The target is an OmpA family protein from Litorimonas.

Target sequence: MRHVLTATAALSLALGLSACATMKDKMGMDGTEACAAQTYAVFFDTGSADFDESASGVLDNIATAYQGCDLAQLEILGYADSVGTSDANLELSDNRAEAVLNALEERNVMATRVRIVPMGDRTAPTDGESNPFERRAVVRLNSDF

Starting minibinder: MEEIEKIEMLTYRVGKTPNGEYEYRYVISYKTKNETVRFPIYVPEENLTIEEILEKMKKNGIIDEEEFLKLIEAAKKLQ

Modelled complex:
Amino acid sequence: MRHVLTATAALSLALGLSACATMKDKMGMDGTEACAAQTYAVFFDTGSADFDESASGVLDNIATAYQGCDLAQLEILGYADSVGTSDANLELSDNRAEAVLNALEERNVMATRVRIVPMGDRTAPTDGESNPFERRAVVRLNSDF
Amino acid sequence: MEEIEKIEMLTYRVGKTPNGEYEYRYVISYKTKNETVRFPIYVPEENLTIEEILEKMKKNGIIDEEEFLKLIEAAKKLQ
């Protein structure tokens, strides 16, 4: 009867699942731990989809929050300030959201559903002034759409 | 709900996990006026069609029947 513990481990292996993250029991055994709903901001350099110096730390924090949980939904909203045309800012905000998605995938953050929302400059003042707080993407884990 | 204006599938070959269980990444992407929605799907099979991936998504509960019908219709109409 000393093999009861072995049967528990065998049950985990009997599911036979493995993940790109190499954690089998996290893939198939753990239907009870959805990732907590959380929101992050990732910032960019002016006029580009290049991350600023703070971004890697935030992306690392997201990857840590993801570890060991099921991420059903990932929402990324891209933003731009009012410098430039609205069409260019829509494209820039889309590129920023894409950059965040790519960076999360490099960190093995894998979501079942990803929603990209390019906001352009529609939340920025129209005075044409540079605003660092508008050069961002907002990342929402397991939020309702 | 919102009208789907574009739908596409991109396919990537992915490195295997240590156990070799994922080989290909399929990304179903659809765009409406206000958003893009993506479904990254990892499977070992190469050369699957968008319809085959949508069927797998429904079977595995990633999309429900209503979403499936909308996406399959968009795939037939817009590709």

Every structure and outcome here is computed, not measured, with effects based on how a model rates the predicted interface.

## Step 1: The third strand

The starting binder has no reliable placement on the target. What do its substitutions Arg38→Ile and Pro40→Ser in strand 3, plus Glu65→Lys in helix 2, do?

Prediction: The variant ranks higher and becomes the running best. Binder Ile38 and Ser40 form backbone hydrogen bonds with target Val114 and Thr112, respectively, and Ile38 also rests against that valine. Binder Lys65 makes no lasting contact. Proline lacks a backbone NH, so removing it plausibly helps the strands pair, though no substitution is tested alone.

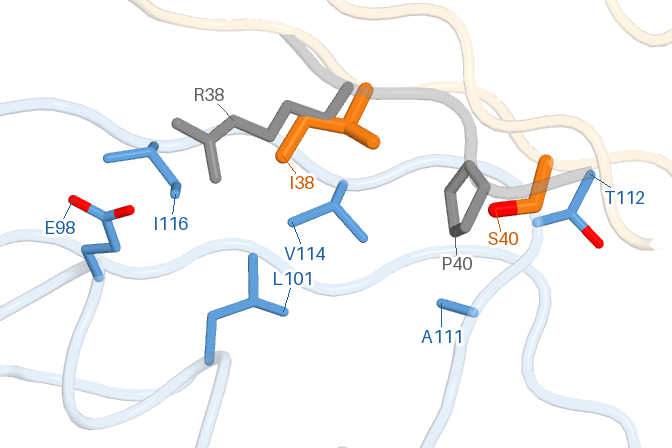
Arg38→Ile and Pro40→Ser, with old side chains gray, new ones orange, and target residues, including Thr112 and Val114, blue. These views use one predicted model apiece and draw its polar contacts as dashes; the text counts only contacts that most of the models share.

## Step 2: Positions 34, 36 and 38

Binder Asn34 grazes target Ile116 through Pro118, while binder Thr36 and Ile38 pair with target Ile116 and Val114. What follows from Asn34→Asp, Thr36→Ser and Ile38→Val?

Prediction: This design scores far below the running best and cannot be placed reliably. Serine's weaker preference for strands may contribute, as may valine's smaller packing surface.

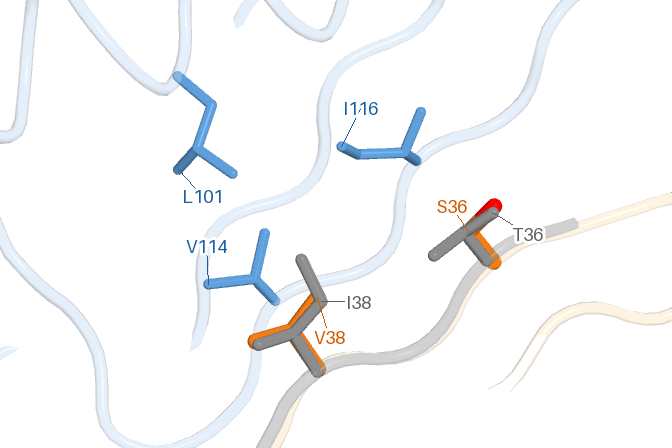
Ile38→Val and Thr36→Ser on the earlier pose, with target Leu101, Val114 and Ile116.

## Step 3: One hydroxyl

Binder Tyr42, in strand 3, only brushes target Met110. Does Tyr42→Phe matter?

Prediction: The predicted effect is positive, and Phe42 is carried forward. The ring has no persistent target contact, but the binder shifts and its Ser40 gains a hydrogen bond to the backbone of target Ala111. The benefit may therefore be indirect.

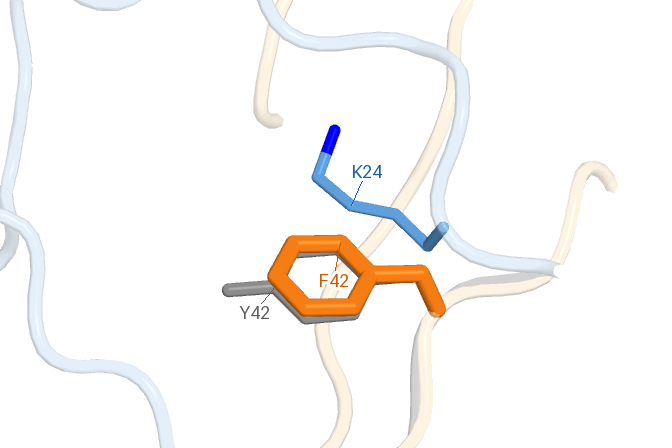
Tyr42→Phe with target Lys24, the old binder overlaid on the new pose.

## Step 4: From loop to strand

Binder Glu35 forms a salt bridge with target Arg115, binder Thr36 pairs with target Ile116, and binder Phe42 has no regular partner. How do Glu35→Gly, Thr36→Ile and Phe42→Tyr fare?

Prediction: The calculation strongly disfavors them, finding no dependable binding arrangement. Glycine removes the bridging charge and probably loosens the entry to strand 3, while tyrosine undoes the previous step.

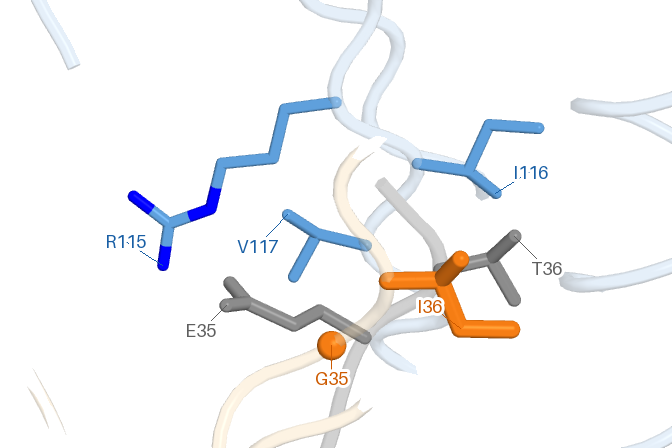
Glu35→Gly and Thr36→Ile with target Arg115, Ile116 and Val117.

## Step 5: A ring at 38

Binder Ile38 pairs with target Val114. The binder's loop residue Ile62 leans on target Thr112 and makes a backbone hydrogen bond to target Arg113. What about Ile38→Tyr and Ile62→Glu, with Lys16→Glu outside the interface?

Prediction: The variant ranks lower. Binder Tyr38 keeps its pairing, hydrogen bonds to target Glu98 and reaches target Leu101 and Ile116. However, the pose moves, and binder Glu62 loses the bond to Arg113. Those changes may outweigh the ring's added contacts.

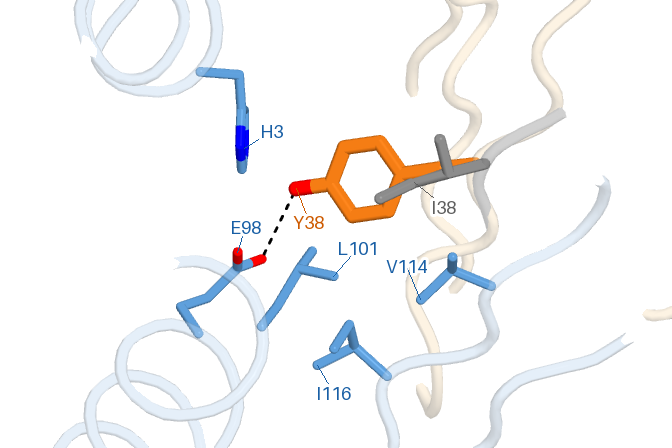
Ile38→Tyr with target Glu98, Leu101, Val114 and Ile116.

## Step 6: Positive charges

Binder Leu10 and Tyr12, in strand 1, lack lasting contacts, whereas Ile38 bonds to target Val114. What happens with Leu10→Lys, Tyr12→Arg and Ile38→Arg?

Prediction: Together they are expected to reduce affinity. In a shifted pose, binder Arg38 keeps the backbone bond and meets target Leu101, while binder Arg12 skims target Met110. A charge at 38 may suit its nonpolar neighbors poorly.

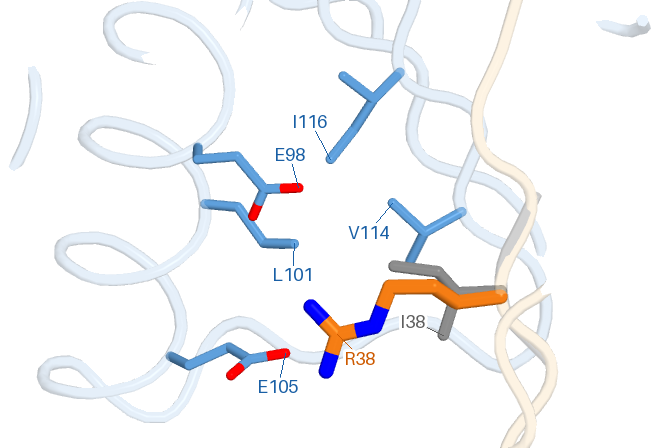
Ile38→Arg with target Leu101, Glu105 and Val114.

## Step 7: Similar side chains

Binder Glu67, in helix 2, forms a salt bridge with target Arg113. How does Glu67→Asp fare alongside Glu23→Gln and Ser29→Thr, at noncontacting positions in strand 2?

Prediction: The design ranks much lower. The binder moves, bringing its Phe42 against target Met110 but losing both the salt bridge and its Ile62 bond to Arg113. Aspartate keeps the charge but is probably too short to reach.

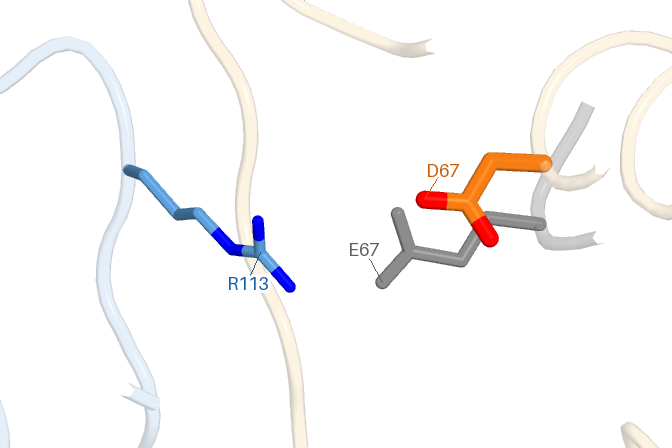
Glu67→Asp with target Arg113.

## Step 8: A charge reversal

Binder Glu46 sits in a loop with no consistent target partner. What does Glu46→Lys do?

Prediction: The ranking is about the same, and the substitution is not kept. Although the pose shifts, lysine finds no partner either, suggesting that charge here matters little.

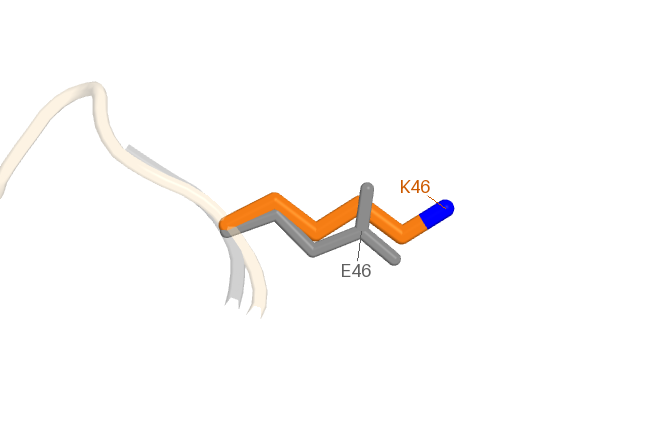
Glu46→Lys, with no target residue near enough to draw.

## Step 9: Leucine at 37

Binder Val37, in strand 3, lightly touches target Val114, Arg115 and Phe145, and binder Asn34 grazes target Ile116 through Pro118. What comes of Val37→Leu and Asn34→Thr, with Leu10→Arg off the interface?

Prediction: The variant scores above the running best and replaces it. As the pose adjusts, binder Leu37 settles against target Arg115 and Phe145, and binder Phe42 against target Met110. Binder Glu35 loses its packing with Arg115 but retains the salt bridge. Leucine's longer reach is a plausible cause, since contacts at binder positions 10 and 34 are unchanged, but its effect is not isolated.

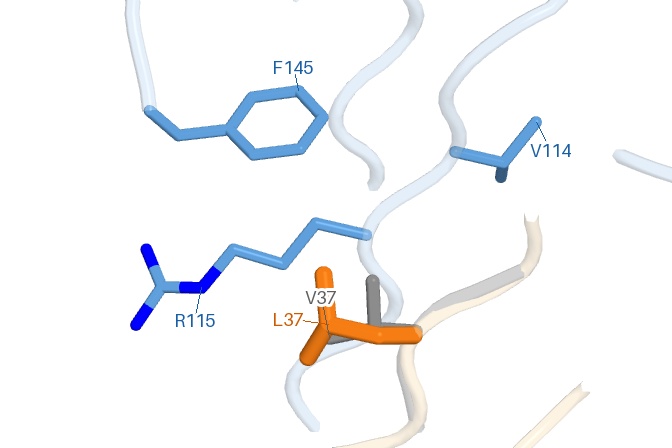
Val37→Leu with target Val114, Arg115 and Phe145.

## Step 10: Valine at 62

Binder Ile62 contacts target Thr112 and Arg113, while binder Glu5 (strand 1) and Lys59 (helix 1) have no stable partners. Do Glu5→Leu, Lys59→Glu and Ile62→Val change anything?

Prediction: The effect is roughly neutral, so the running best stays. Binder Val62 keeps the backbone bond to Arg113, although packing at binder positions 62 and 42 disappears. That bond may matter more than either packing contact.

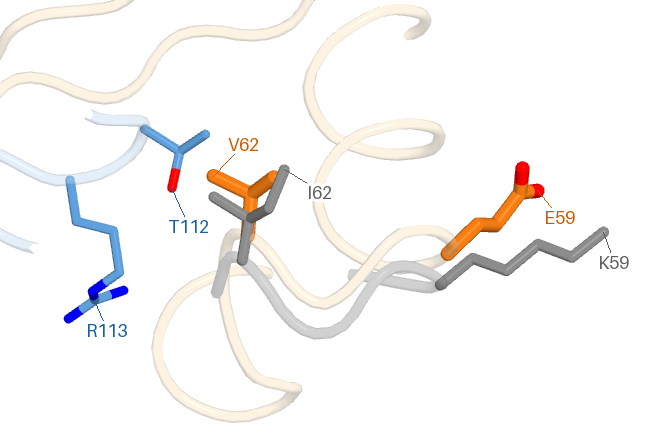
Ile62→Val and Lys59→Glu with target Thr112 and Arg113.

## Step 11: Side-chain sizes

Binder Leu37 lies against target Arg115 and Phe145, Ile38 against target Val114, and Phe42 against target Met110. How do Leu37→Tyr, Ile38→Val and Phe42→Leu compare?

Prediction: The predicted effect is strongly negative. Binder Val38 preserves its contacts, but Tyr37 loses target Phe145 and Leu42 loses target Met110. In the altered pose, binder Arg25 gives up its salt bridge with target Glu105 and meets Met110 instead. A poorer fit along the strand may disturb contacts beyond it.

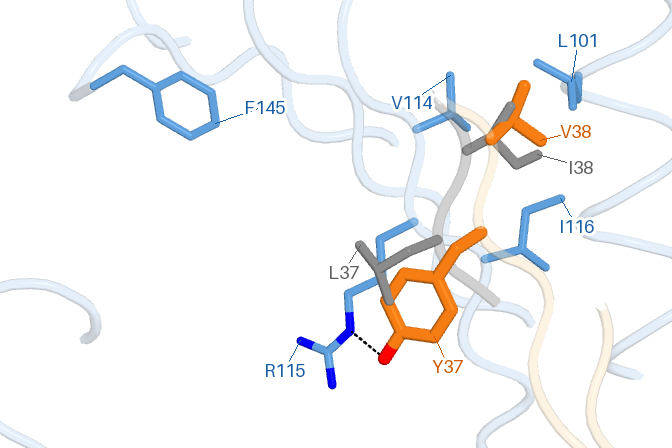
Ile38→Val and Leu37→Tyr with target Val114, Arg115 and Phe145.

## Step 12: Positions 25, 36 and 62

Binder Arg25, in strand 2, bridges to target Glu105, Thr36 pairs with target Ile116, and Ile62 contacts target Thr112 and Arg113. What about Arg25→Ser, Thr36→Val and Ile62→Leu?

Prediction: The variant scores far below the running best, with no trustworthy placement. Serine cannot replace arginine's charge or reach, which is one likely contributor.

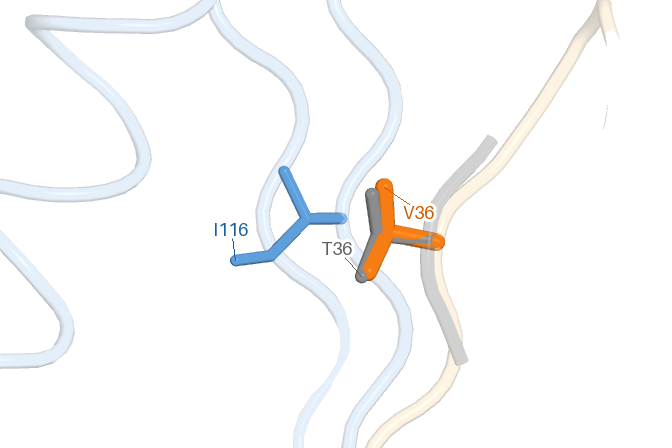
Thr36→Val on the earlier pose, with target Ile116.

## Step 13: Around target Arg113

Binder Phe39 rests on target Arg113, whose charge binder Glu67 complements. Binder Ser40 hydrogen bonds to target Ala111 and Thr112. What follows from Phe39→Gln, Ser40→Thr and Glu67→Arg?

Prediction: They are expected to reduce affinity sharply, and the binder's position becomes uncertain. Removing the ring and putting a positive charge near Arg113 probably trades attraction for repulsion.

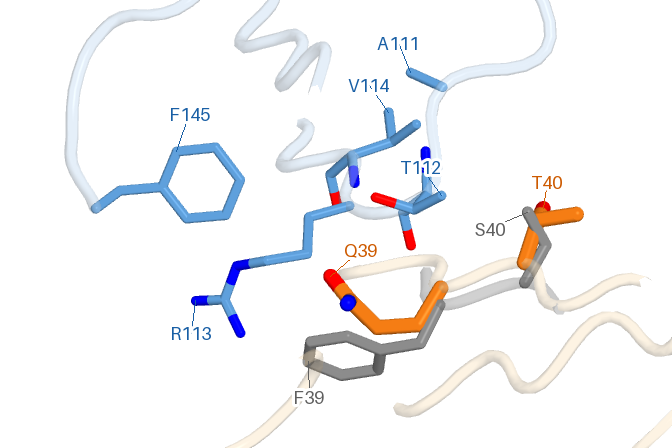
Ser40→Thr and Phe39→Gln on the earlier pose, with target Ala111, Thr112 and Arg113.

## Step 14: The phenylalanines

Binder Phe39 and Glu67 engage target Arg113, and binder Phe42 touches target Met110. With binder Ser40 left intact, how do Phe39→Gly, Phe42→Leu and Glu67→Arg fare?

Prediction: This set is heavily disfavored by the calculation, and no reliable complex emerges. Disrupting Arg113's partners again seems a likely cause, and glycine may also destabilize the strand.

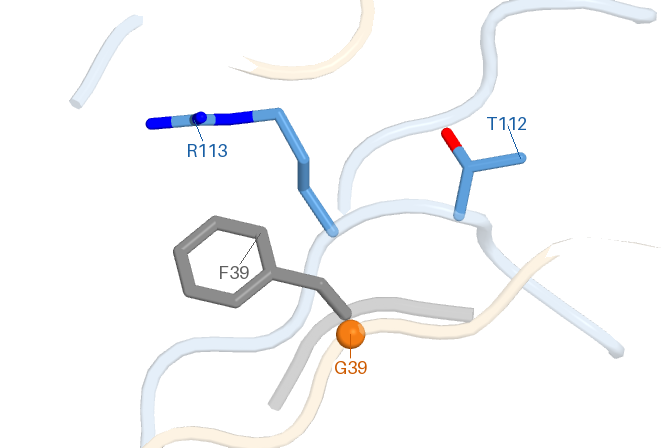
Phe39→Gly on the earlier pose, with target Thr112 and Arg113.

## Step 15: The first strand

Binder Arg13, in strand 1, makes no sustained target contact. Does Arg13→Tyr make a difference?

Prediction: It ranks about level with the running best and is not adopted. Tyrosine does not engage the target either, which presumably explains the tie.

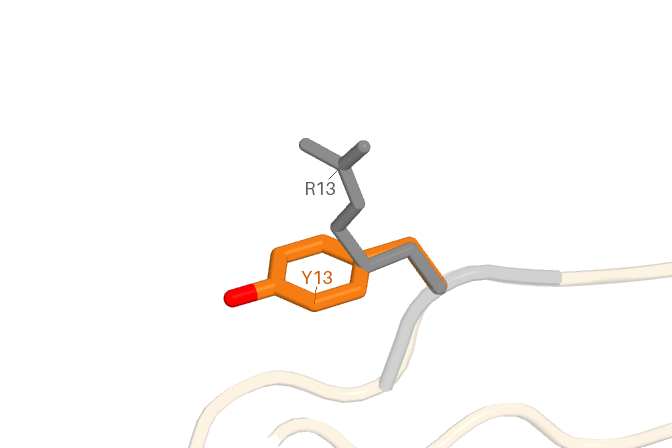
Arg13→Tyr, with no target residue close enough to show.

## Step 16: Branching and bulk

Binder Ser40 bonds to target Ala111 and Thr112, Phe42 meets target Met110, and loop residue Ile63 brushes target Arg113. What do Ser40→Thr, Phe42→Ile and Ile63→Trp do?

Prediction: The design ranks far lower and lacks a convincing pose. Threonine's extra methyl or tryptophan's bulk might crowd the interface, but there are no contacts to confirm this.

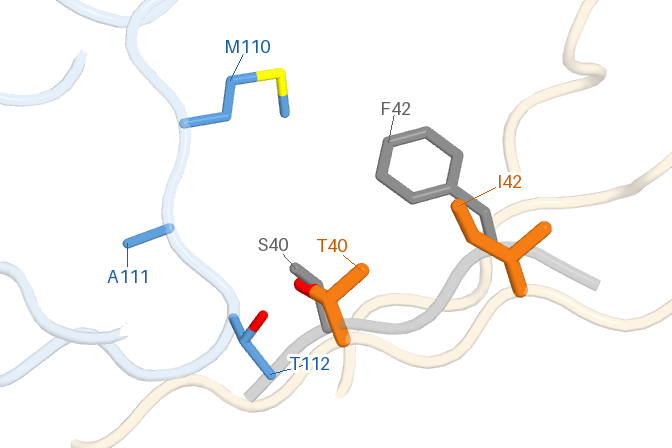
Ser40→Thr and Phe42→Ile with target Met110, Ala111 and Thr112.

## What this target wants

The overall best design comes from step 9. It combines the substitutions of steps 1, 3 and 9 and ranks far above the start.

Final minibinder: MEEIEKIEMRTYRVGKTPNGEYEYRYVISYKTKTETLIFSIFVPEENLTIEEILEKMKKNGIIDKEEFLKLIEAAKKLQ

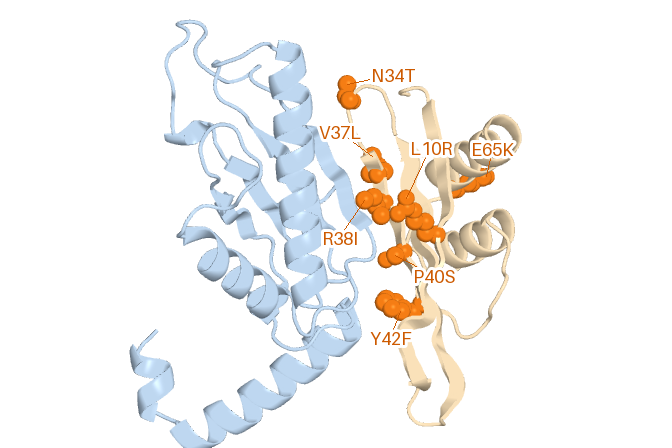
The final complex, with the target pale blue, the binder pale orange and side chains that differ from the start as orange spheres.

The predictions favor a binder strand whose Thr36, Ile38 and Ser40 pair backbone to backbone with target Ile116, Val114 and Thr112. Along it, they favor a small polar residue at 40 and nonpolar side chains for packing: Leu37 against target Arg115 and Phe145, Ile38 against target Val114, Phe39 against target Arg113, and Phe42 near target Met110.

Around that strand, the favored binder supplies complementary charges: Arg25 for target Glu105, Glu35 for target Arg115, and Glu67 for target Arg113. Either isoleucine or valine at binder position 62 can preserve the backbone bond to Arg113.

The calculations argue against binder proline or threonine at 40, tyrosine or arginine at 38, aspartate or arginine at 67, and replacing Thr36, Phe39 or Phe42. Most of these cautions come from combined substitutions, so individual blame is uncertain; only the preference for phenylalanine over tyrosine at 42 is tested alone.